Notebook: mutants of a 72-residue minibinder against a DUF2817 domain-containing protein

The target is a DUF2817 domain-containing protein from Alphaproteobacteria; the sequence used may be one domain of it.

Target sequence: MDVPGFFSATYAEARTRFLECCMKRDIRVENHLNERAKGADGEDLYMDVARIGPQEASRLLVISSGTHGGEGFCGSGIQVGLLETEAFQNLPADTAVLLIHAINPYGFSHIRRVNEDNIDLNRNFLDFTDGVPDNPAYHEVHEWLLPDDWDGPARAKADAAIQHYIEDKGLKTFQAAVTGGQHIHADGLFFGGFGPSWSNKTLRGVIAKHAKNARHLAFIDLHTGLGPYGHGEIIYVGDPEGLPRATEWYGDDVTSPEAGTSASAIVRGTIDAGIAESAPNASLTAIAIEYGTIPVLEVLNALRADNWLYIKGDVESTQGKAIKQQMRDAFYCDADDWKEMVWTRGVELINKAIAGVRRAE

Starting binder, the first parent: DEELLSALIDFVNDDVDKDISQSSDFLLVIITPTTDEDDGDTTYTILLLSDRAAIIYTIDDDGDITKTVEAN

Co-folded model of the target and the binder:
């Protein structure tokens, strides 16, 4: 088995492999075109959806890649490997699997976290008809997060202003202002959008269609960036009442961000909420798998630099190309051992998800 | 001092890997040097932000590291 061969160097290559694997196995693929943007090489961008198993299955496992764009190389490789190894050949008669390749195809192609509108999708799964969460404190810090230059005195000045803000207002206030999400500055960090993104609308339609008959729904969202090299952390997402079920399915090392969380820094608009809303009659068990890559400080520096680059910098400059390489390395290790680690962990957790969704009552 | 900053970076990377459940979605880092005008000694602060926590690490000129956590 050639595990490194499942992984690709570009979105276009990843998509071609995914589609070819499905075609060879007579698996129909829904091709959802994102008409609002083109890829980094001028290609069309798609969310591609493949269903394996009966249309009327009461138990459905959804496996997605590329929610945060450039993290999609990992999840795409795992999805390609599942198809190449025919991992779902012997599904129970009441069980189906849905592979969603590239939730955010713009971010995957451009190697960005955000979509074509600079939207962080994990701040966008809201009901916009009732308005959006307000974050007036973000106004105060926005200009310091987006300095006029990256390698010069403007950045040093901005960072000093942030330090003074923290001294004056407190660390918790600054953290809430920056990370809580905001719906005002389309060029800012953690921008949640002014309305539902293309990915939001498309995913909701896909889930509503494919989970229509599901009583039990498992969701695995494949992410990279944090944690030890090649280690896949299991992060439970959703209502606290479901955590014991996830622990039974995946083991005692399941983590939950909601443990000990205060209301003062609540994150809204995450993808699991959108899935739950689109399949209201299903019992949802949702996790993210977070695979570590490089040291955390390098990952976070790459994220801030990439945001600056697309707003104020020049992607085609020497500086821009270096930042894009840093972004790529932060979210995808093009090394055989890393690919084997993330594959092995992915297969283990997917098998546990199938067993768990079968046992669900 | 390059050695102090390197030591702080190594400490932070290792510390975060040991407790990723609390900090599993870090989003921003800021590294701030502070130089004492009287003796020229430089200390460093690393700020990490996630949607669930903010963490400050400081190393003094003796190499002693202090960690402060503000969890949500």
């Amino acid at each position: 088995m050639d595990v490194p061969g499942f992984f690709s160097a570009t979105y276009a290559e990843a998509r071609t492999r995914f589609l070819e694997c499905c075609m060879k196995r007579d698996i129909r693929v829904e091709n959802h075109l994102n008409e609002r943007a083109k890829g980094a090489d001028g290609e069309d961008l798609y969310m591609d959806v493949a269903r394996i198993g009966p249309q009327e299955a009461s138990r459905l496992l959804v496996i997605s890649s590329g929610t945060h764009g450039g993290e999609g190389f990992c999840g795409s490789g795992i999805q390609v490997g599942l198809l190449e190894t025919e991992a779902f050949q012997n599904l129970p008669a009441d069980t189906a699997v849905l592979l969603i390749h590239a939730i955010n195809p713009y971010g995957f192609s451009h190697i960005r976290r955000v979509n074509e509108d600079n939207i962080d999708l994990n701040r966008n799964f809201l009901d916009f008809t009732d308005g959006v969460p307000d974050n007036p404190a973000y106004h105060e810090v926005h200009e310091w997060l987006l300095p006029d230059d990256w390698d010069g005195p403007a950045r040093a000045k901005a960072d000093a202003a942030i330090q003074h803000y923290i001294e004056d207002k407190g660390l918790k206030t600054f953290q809430a202002a920056v990370t809580g999400g905001q719906h005002i500055h389309a060029d800012g960090l953690f921008f949640g959008g002014f309305g539902p993104s293309w990915s939001n609308k498309t995913l909701r339609g896909v889930i509503a269609k494919h989970a229509k008959n599901a009583r039990h729904l498992a969701f695995i969202d494949l992410h990279t960036g944090l944690g030890p090299y090649g280690h896949g952390e299991i992060i439970y997402v959703g209502d606290p009442e479901g955590l014991p079920r996830a622990t039974e399915w995946y083991g005692d090392d399941v983590t939950s961000p909601e443990a000990g969380t205060s209301a003062s820094a609540i994150v809204r608009g995450t993808i699991d909420a959108g899935i739950a809303e689109s399949a209201p009659n299903a019992s949802l068990t949702a996790i993210a798998i977070e695979y570590g890559t490089i040291p955390v400080l390098e990952v976070l520096n790459a994220l801030r630099a990439d945001n600056w680059l697309y707003i104020k910098g020049d992607v085609e400059s020497t500086q821009g190309k270096a930042i894009k390489q840093q972004m790529r390395d932060a979210f995808y290790c093009d090394a055989d051992d890393w690919k084997e680690m993330v594959w092995t962990r992915g297969v283990e957790l997917i098998n546990k998800a199938i067993a768990g969704v079968r046992r669900a009552e | 001092d390059e050695e102090l900053l390197s030591a702080l970076i190594d400490f932070v990377n290792d510390d975060v890997d040991k407790d990723i459940s609390q900090s599993s979605d870090f989003l921003l880092v800021i590294i701030t040097p502070t130089t004492d005008e009287d003796d020229g000694d430089t200390t460093y602060t690393i700020l990490l932000l996630s949607d669930r926590a903010a963490i400050i690490y400081t190393i003094d000129d003796d190499g002693d590291i202090t960690k402060t956590v503000e969890a949500n």

The structures and effects below were computed with a structure prediction model, not measured, and real binding may differ.

The first mutant was L47M/L49V. Binding of the binder after L47M/L49V was predicted to be worse than that of the parent. Both mutations sat on the binder's second strand. In the parent, L47 lay against target F174, and L49 touched F174, Q175, V178 and T179. In the mutant, M47 met I166 instead, and V49 kept only F174 and Q175. The shorter V49 probably filled less of this largely nonpolar groove, though the pair cannot be separated. The parent stayed as it was.

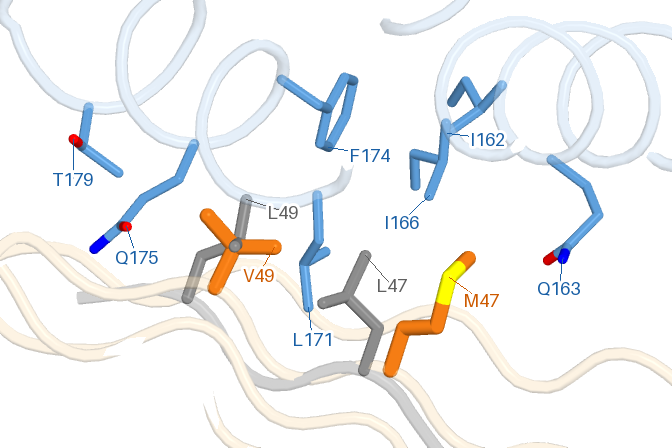
Close-up of L47M and L49V, with the old side chains gray, the new ones orange, and target residues including I166, F174, Q175 and T179 blue. Dashes in these pictures mark polar contacts in a single prediction; some don't hold up in repeat predictions, and the text doesn't count them.

The next mutant was D17F/L28R/N72E. Relative to the parent, it was predicted to weaken the association with the target by a large margin. D17, on the binder's helix, had only brushed target G227 and P228. L28, on the first strand, had rested on R304, and N72, at the chain end, on A265. The model gave no placement of this mutant that could be trusted, so its new contacts cannot be read. R28 may have contributed, since it would bring a positive charge towards target R304 where a nonpolar side chain had been. None of the three was kept.

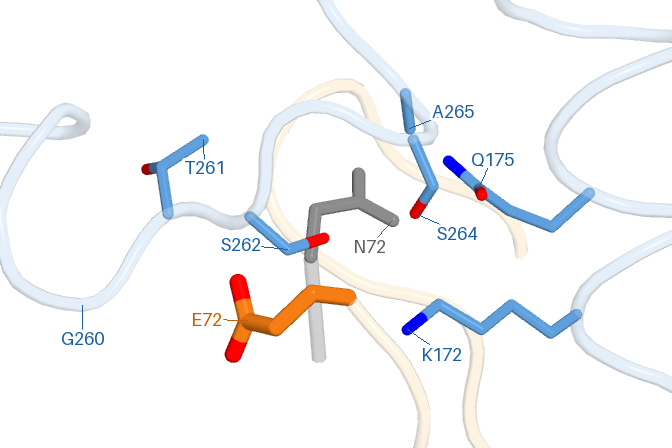
Close-up of N72E, the variant laid onto the earlier design's pose, with target residues including K172, Q175, S264 and A265.

D17E/I20G/S21F followed. Against the parent, it likely ties on binding, by the model's estimate. These mutations lay at the end of the helix and in the loop after it. Before, I20 had touched target E233, while D17 and S21 had made only marginal contacts. Afterwards none of the three positions held a steady contact. Elsewhere, N13 gained a hydrogen bond to target E298 and F26 lost its contact with L300. The contact between nonpolar I20 and charged E233 was probably worth little. The parent was retained.

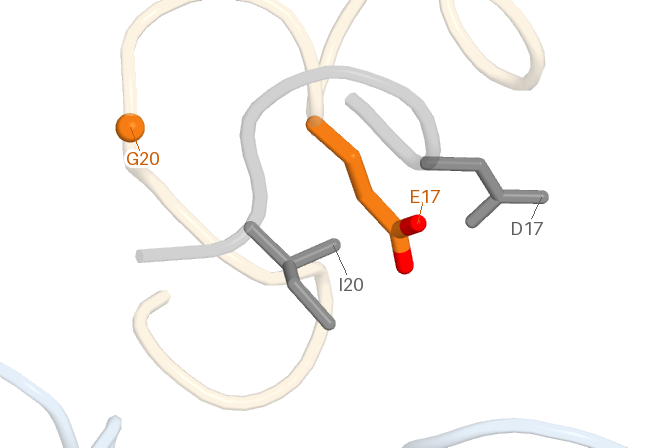
Close-up of I20G and D17E, the old binder laid onto the new pose, with no target residue close enough to be drawn.

Quick pass on S24F: the mutation seems binding-neutral in the prediction. S24 sat in the loop before the first strand and only grazed target L226, I235 and E290. F24 settled against I235, V237 and A288, a sensible place for an aromatic ring. Other contacts shifted, however: F26 left L300, the backbone of S50 lost its hydrogen bond to T179, and the salt bridge to R123 passed from D51 to D25. The new nonpolar contact was probably offset by these losses. S24 remained in the parent.

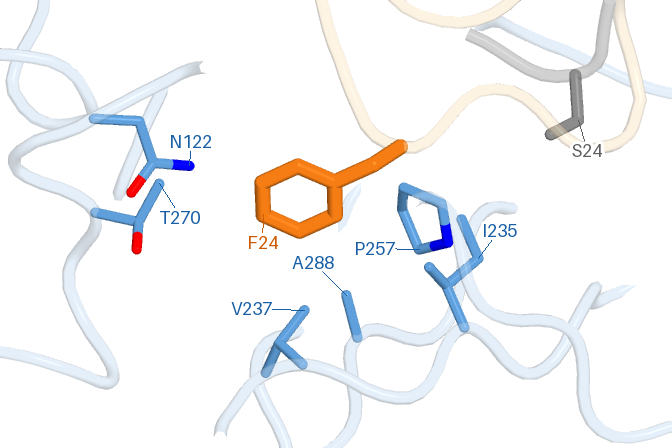
Close-up of S24F, the old binder laid onto the new pose, with target residues including I235, V237 and A288.

The next mutant was I20E/L27V/I46M. Following these mutations, binding to the target was predicted to be reduced. In the parent, I20 in the loop touched target E233, L27 on the first strand covered T179 and F190, and I46 on the second strand met L297. The mutant's position on the target was too uncertain for its contacts to be described. One plausible cost was E20, which would put a negative charge near the negative E233. The shares of the other two mutations are unknown, and the parent did not change.

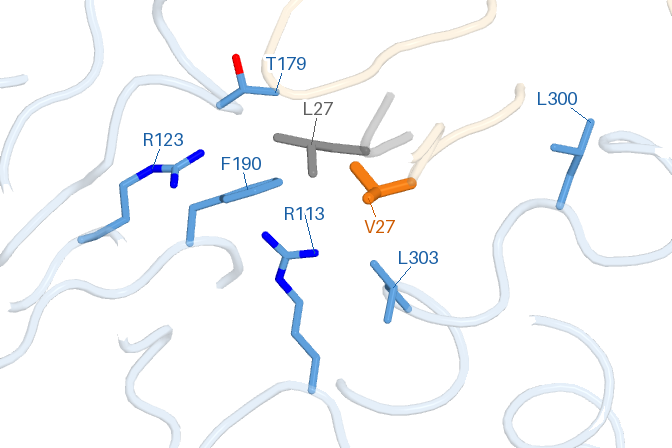
Close-up of L27V, with target residues including R113, R123, T179 and F190.

L48W/D51F/N72T came next. Binding of the binder after these mutations was predicted to be far worse than that of the parent. L48, on the second strand, had packed against target L297. D51, in the following loop, had formed a salt bridge with R123 and touched V267, and N72 had rested on A265. No dependable pose was obtained for the mutant. Replacing D51 with phenylalanine removes the charge that paired with R123, a likely part of the loss, but three changes were made at once. All three were dropped.

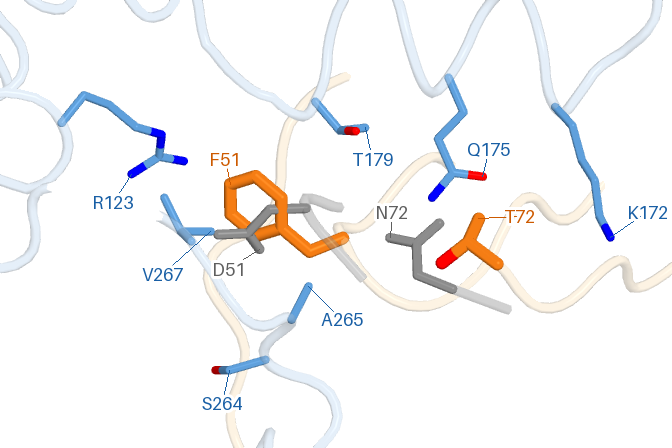
Close-up of D51F and N72T, with target residues including R123, Q175, A265 and V267.

L47I was tested alone. Relative to the parent, L47I was predicted to weaken the association with the target greatly. L47 faced target F174 from the second strand. With I47 the model no longer placed the binder confidently, so there are no new contacts to compare. Isoleucine is as nonpolar as leucine but branches closer to the backbone, so shape rather than polarity may be the issue. The known contacts do not explain so large an effect. L47 stayed.

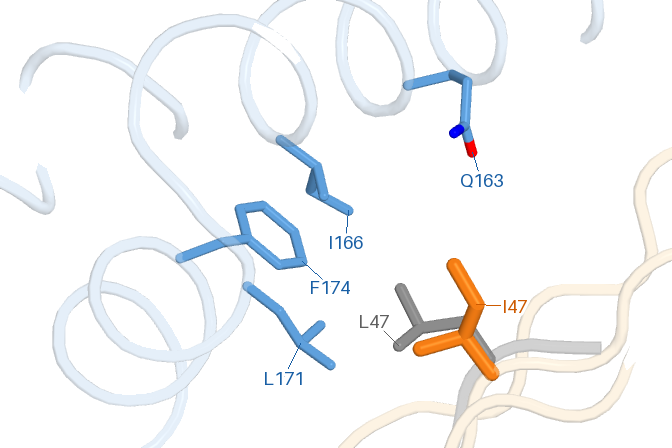
Close-up of L47I, the variant laid onto the earlier design's pose, with target residues Q163, I166, L171 and F174.

The next mutant was L27Q. Against the parent, L27Q likely wins on binding, according to the model. On the first strand, L27 had packed on target T179 and F190. Q27 kept F190, added contact with R113, and formed hydrogen bonds to R113 and D120. A polar side chain probably suits this spot because charged target residues lie within its reach. Away from the mutation, D17 gained contact with G227, while D51 and N72 lost theirs with V267 and A265. L27Q was carried forward into the new parent.

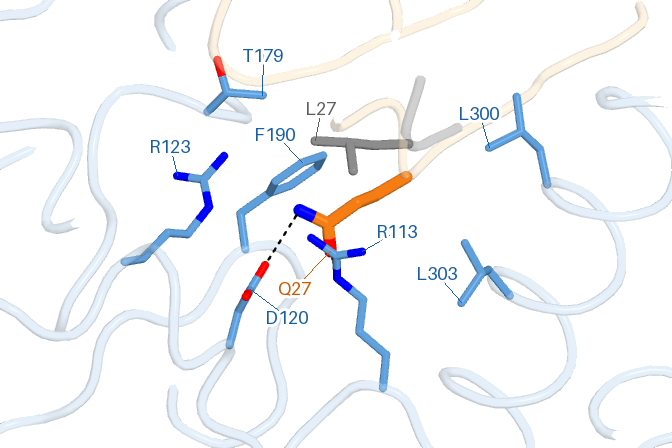
Close-up of L27Q, with target residues including R113, D120, T179 and F190.

Quick pass on L4R: the mutation seems to hurt binding badly in the prediction. L4 was near the start of the helix and had no steady contact with the target, and neither did R4. I30 gained contact with target F174, while D17 and I20 lost contacts around L226 and G227. These small shifts do not account for the size of the drop. L4 may instead support the binder's own fold, where a charged arginine would fit poorly, but the interface cannot confirm that. The parent kept L4.

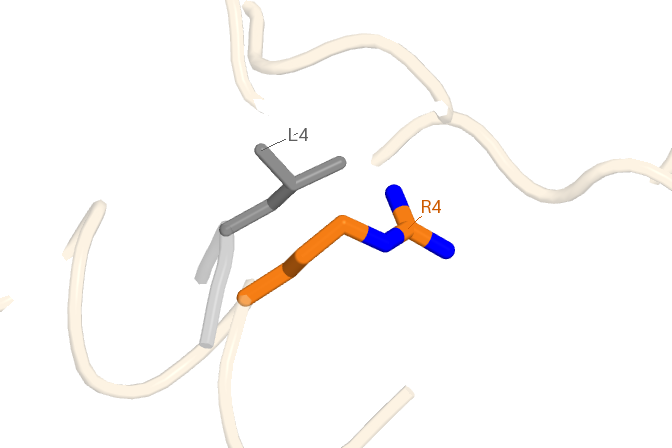
Close-up of L4R, with no target residue close enough to be drawn.

D51N followed. Following D51N, binding to the target was predicted to be reduced. In this parent, D51 packed on target R123 and T179 and formed a salt bridge with R123. N51 turned to the other side of the loop, with a hydrogen bond to the backbone of A265 and contact with V267. Q27 also exchanged its hydrogen bond to R113 for one to R123. Asparagine is close to aspartate in size but has no charge, so the lost salt bridge is the likeliest cost. D51 was kept.

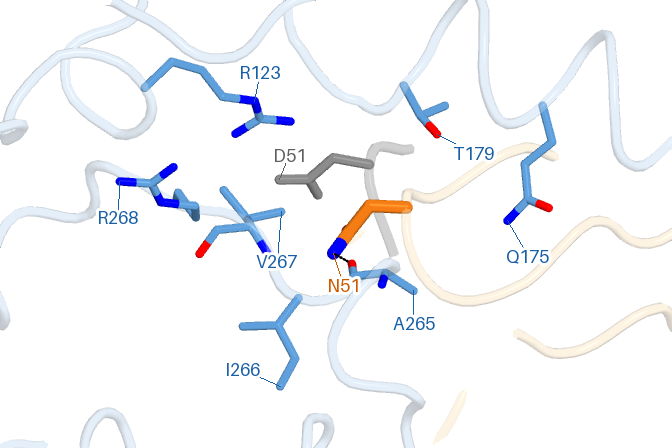
Close-up of D51N, with target residues including R123, T179, A265 and V267.

The next mutant was S23W/Q27W/T68L. Binding of the binder after these mutations was predicted to be worse than that of the parent. S23, in the loop, had just reached target L226, and W23 packed on it more fully. W27 covered R123, T179 and F190 but gave up the hydrogen bonds Q27 had made to R113 and D120. T68, on the fourth strand, touched nothing steadily before or after. The lost polar contacts at position 27 may have outweighed the added aromatic surface, though the mutations were not tested apart. The parent was unchanged.

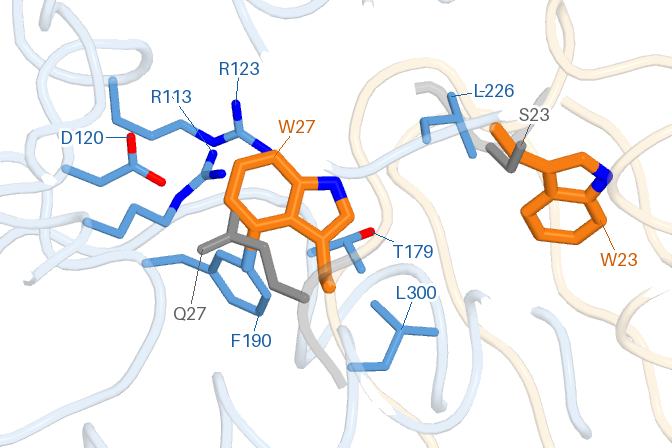
Close-up of Q27W and S23W, with target residues including R113, D120, F190 and L226.

V29A/D51E came next. Relative to the parent, it was predicted to strengthen the association with the target. On the first strand, V29 had touched target L297 and L300, and the smaller A29 kept only L300. In the loop, D51 had paired with R123. E51 formed a salt bridge with R268 instead, packed on T179, and made a backbone hydrogen bond to Q175. Glutamate keeps the negative charge and is longer, which probably helped it reach R268. The share due to V29A is unknown. Both mutations entered the new parent.

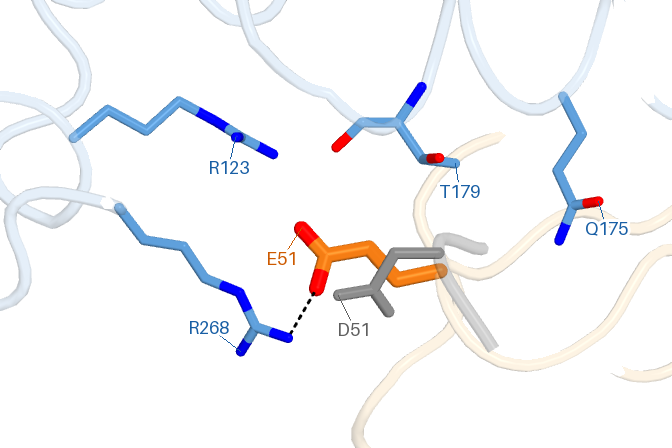
Close-up of D51E, the old binder laid onto the new pose, with target residues R123, Q175, T179 and R268.

The next mutant was Q22K/T34V. Against the parent, it likely ties on binding in the model's view. Q22, in the loop after the helix, had no steady target contact, and K22 had none either. T34, at the far end of the first strand, had only skimmed target Q163, and V34 lost even that. N13 gained a hydrogen bond to the backbone of V296. With so little changed at the two sites, a tie is unsurprising. Neither mutation was carried forward.

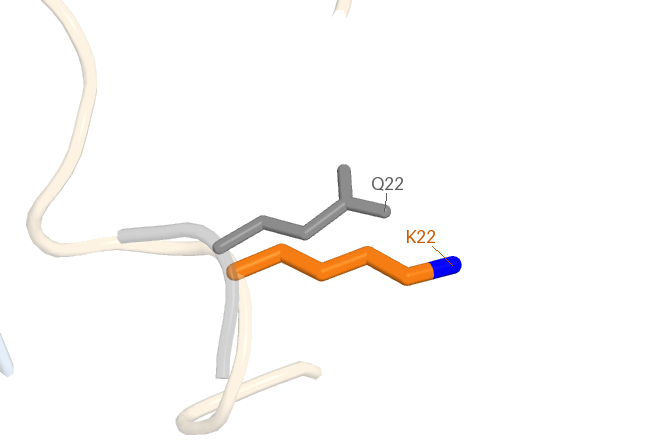
Close-up of Q22K, with no target residue close enough to be drawn.

Quick pass on L28S: the mutation seems to hurt binding severely in the prediction. In this parent, L28 on the first strand packed on target L145, F174 and V178, a nonpolar pocket. The S28 mutant had no pose firm enough to read contacts from. Serine is small and polar and could not fill that pocket as leucine does, which probably explains much of the loss. L28 stayed.

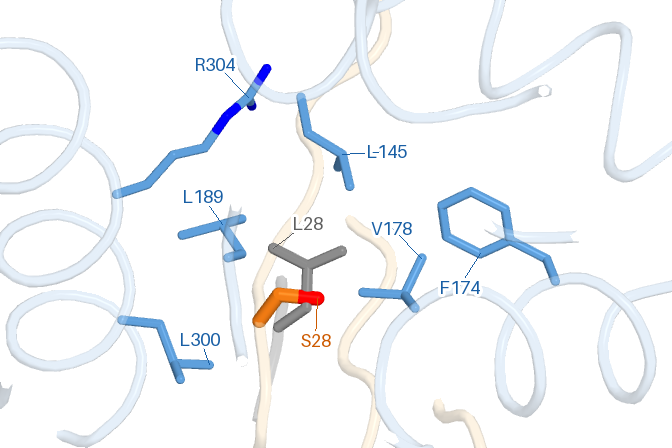
Close-up of L28S, with target residues including L145, F174, V178 and L189.

Q22K was then tested by itself. Following Q22K, binding to the target was predicted to be unaltered. Neither Q22 nor K22 held a steady contact with the target, and no other contact changed. The added positive charge probably sat too far from the target to matter. Q22 remained in the parent.

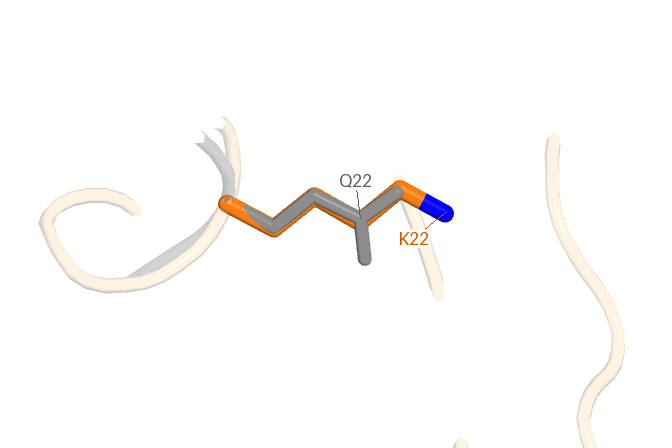
Close-up of Q22K, with no target residue close enough to be drawn.

The next mutant was T32L/P33A/T34V. Binding of the binder after these mutations was predicted to be better than that of the parent. All three lay at the end of the first strand. T32 had touched only target Q163, and L32 reached D159, I162 and Q163. P33 had made no steady contact, while A33 formed a backbone hydrogen bond to D159. V34 packed on D159, A160 and Q163, where T34 had barely met Q163. The larger nonpolar surface of L32 and V34 probably helped against this helix. T34V had shown no gain alongside Q22K, so V34 alone may not be enough, but the three were not separated here. All three were carried forward.

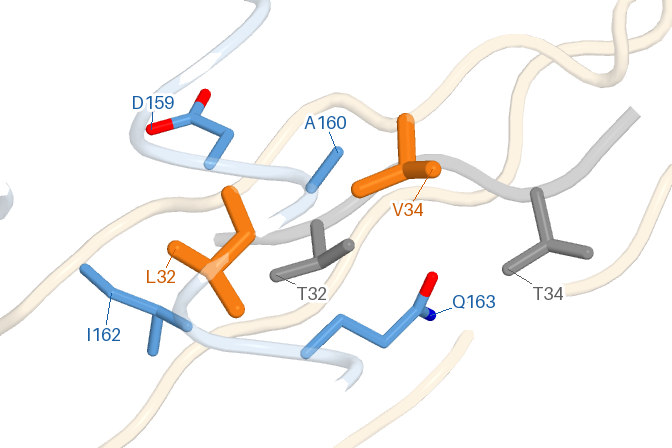
Close-up of T32L and T34V, with target residues D159, A160, I162 and Q163.

This last parent was the best design overall, and was predicted to bind far better than the starting binder. It carries L27Q, V29A, T32L, P33A, T34V and D51E.

Final binder: DEELLSALIDFVNDDVDKDISQSSDFQLAIILAVTDEDDGDTTYTILLLSERAAIIYTIDDDGDITKTVEAN

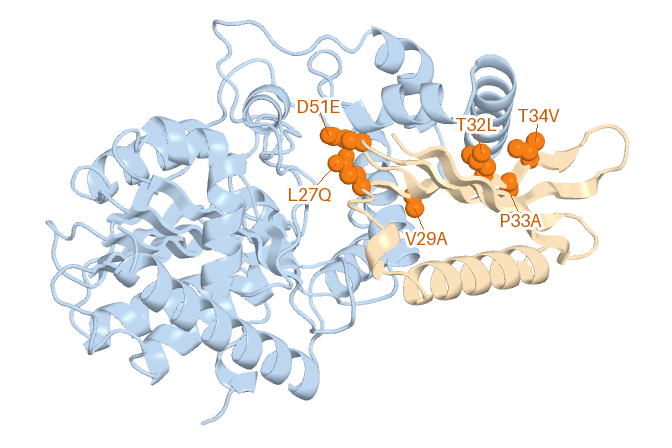
The whole final complex, with the target pale blue, the binder pale orange, and the side chains that differ from the start shown as orange spheres.

Taken together, the predictions favor a binder that lays a nonpolar strand pair over the target's helices and places polar groups where the target offers charge. On the first strand, position 28 needs a large nonpolar side chain: serine alone was very costly, and arginine was part of another poor mutant. On the second strand, leucine is favored at 47, since isoleucine alone was far worse and methionine appeared in a weaker pair. Leucine also looks preferable to valine at 49, though that rests on the same pair. I9, V12 and I46 cover target L297, and A54 and I56 cover L171.

Position 27 favors glutamine, which can hydrogen bond with the charged residues around it; valine and tryptophan appeared only in weaker combinations. Position 51 needs a negative charge near target R123 and R268. Asparagine there was worse, phenylalanine belonged to a much worse mutant, and glutamate came with a gain shared with V29A. R52 adds a salt bridge to target E258. At 32 to 34, leucine, alanine and valine are favored as a set, with their separate shares unknown.

The loop after the helix matters less: Q22K was neutral, as were S24F and the D17E/I20G/S21F combination. The things to avoid are polar or charged replacements at 28, loss of the negative charge at 51, and arginine at 4, even though L4 does not touch the target.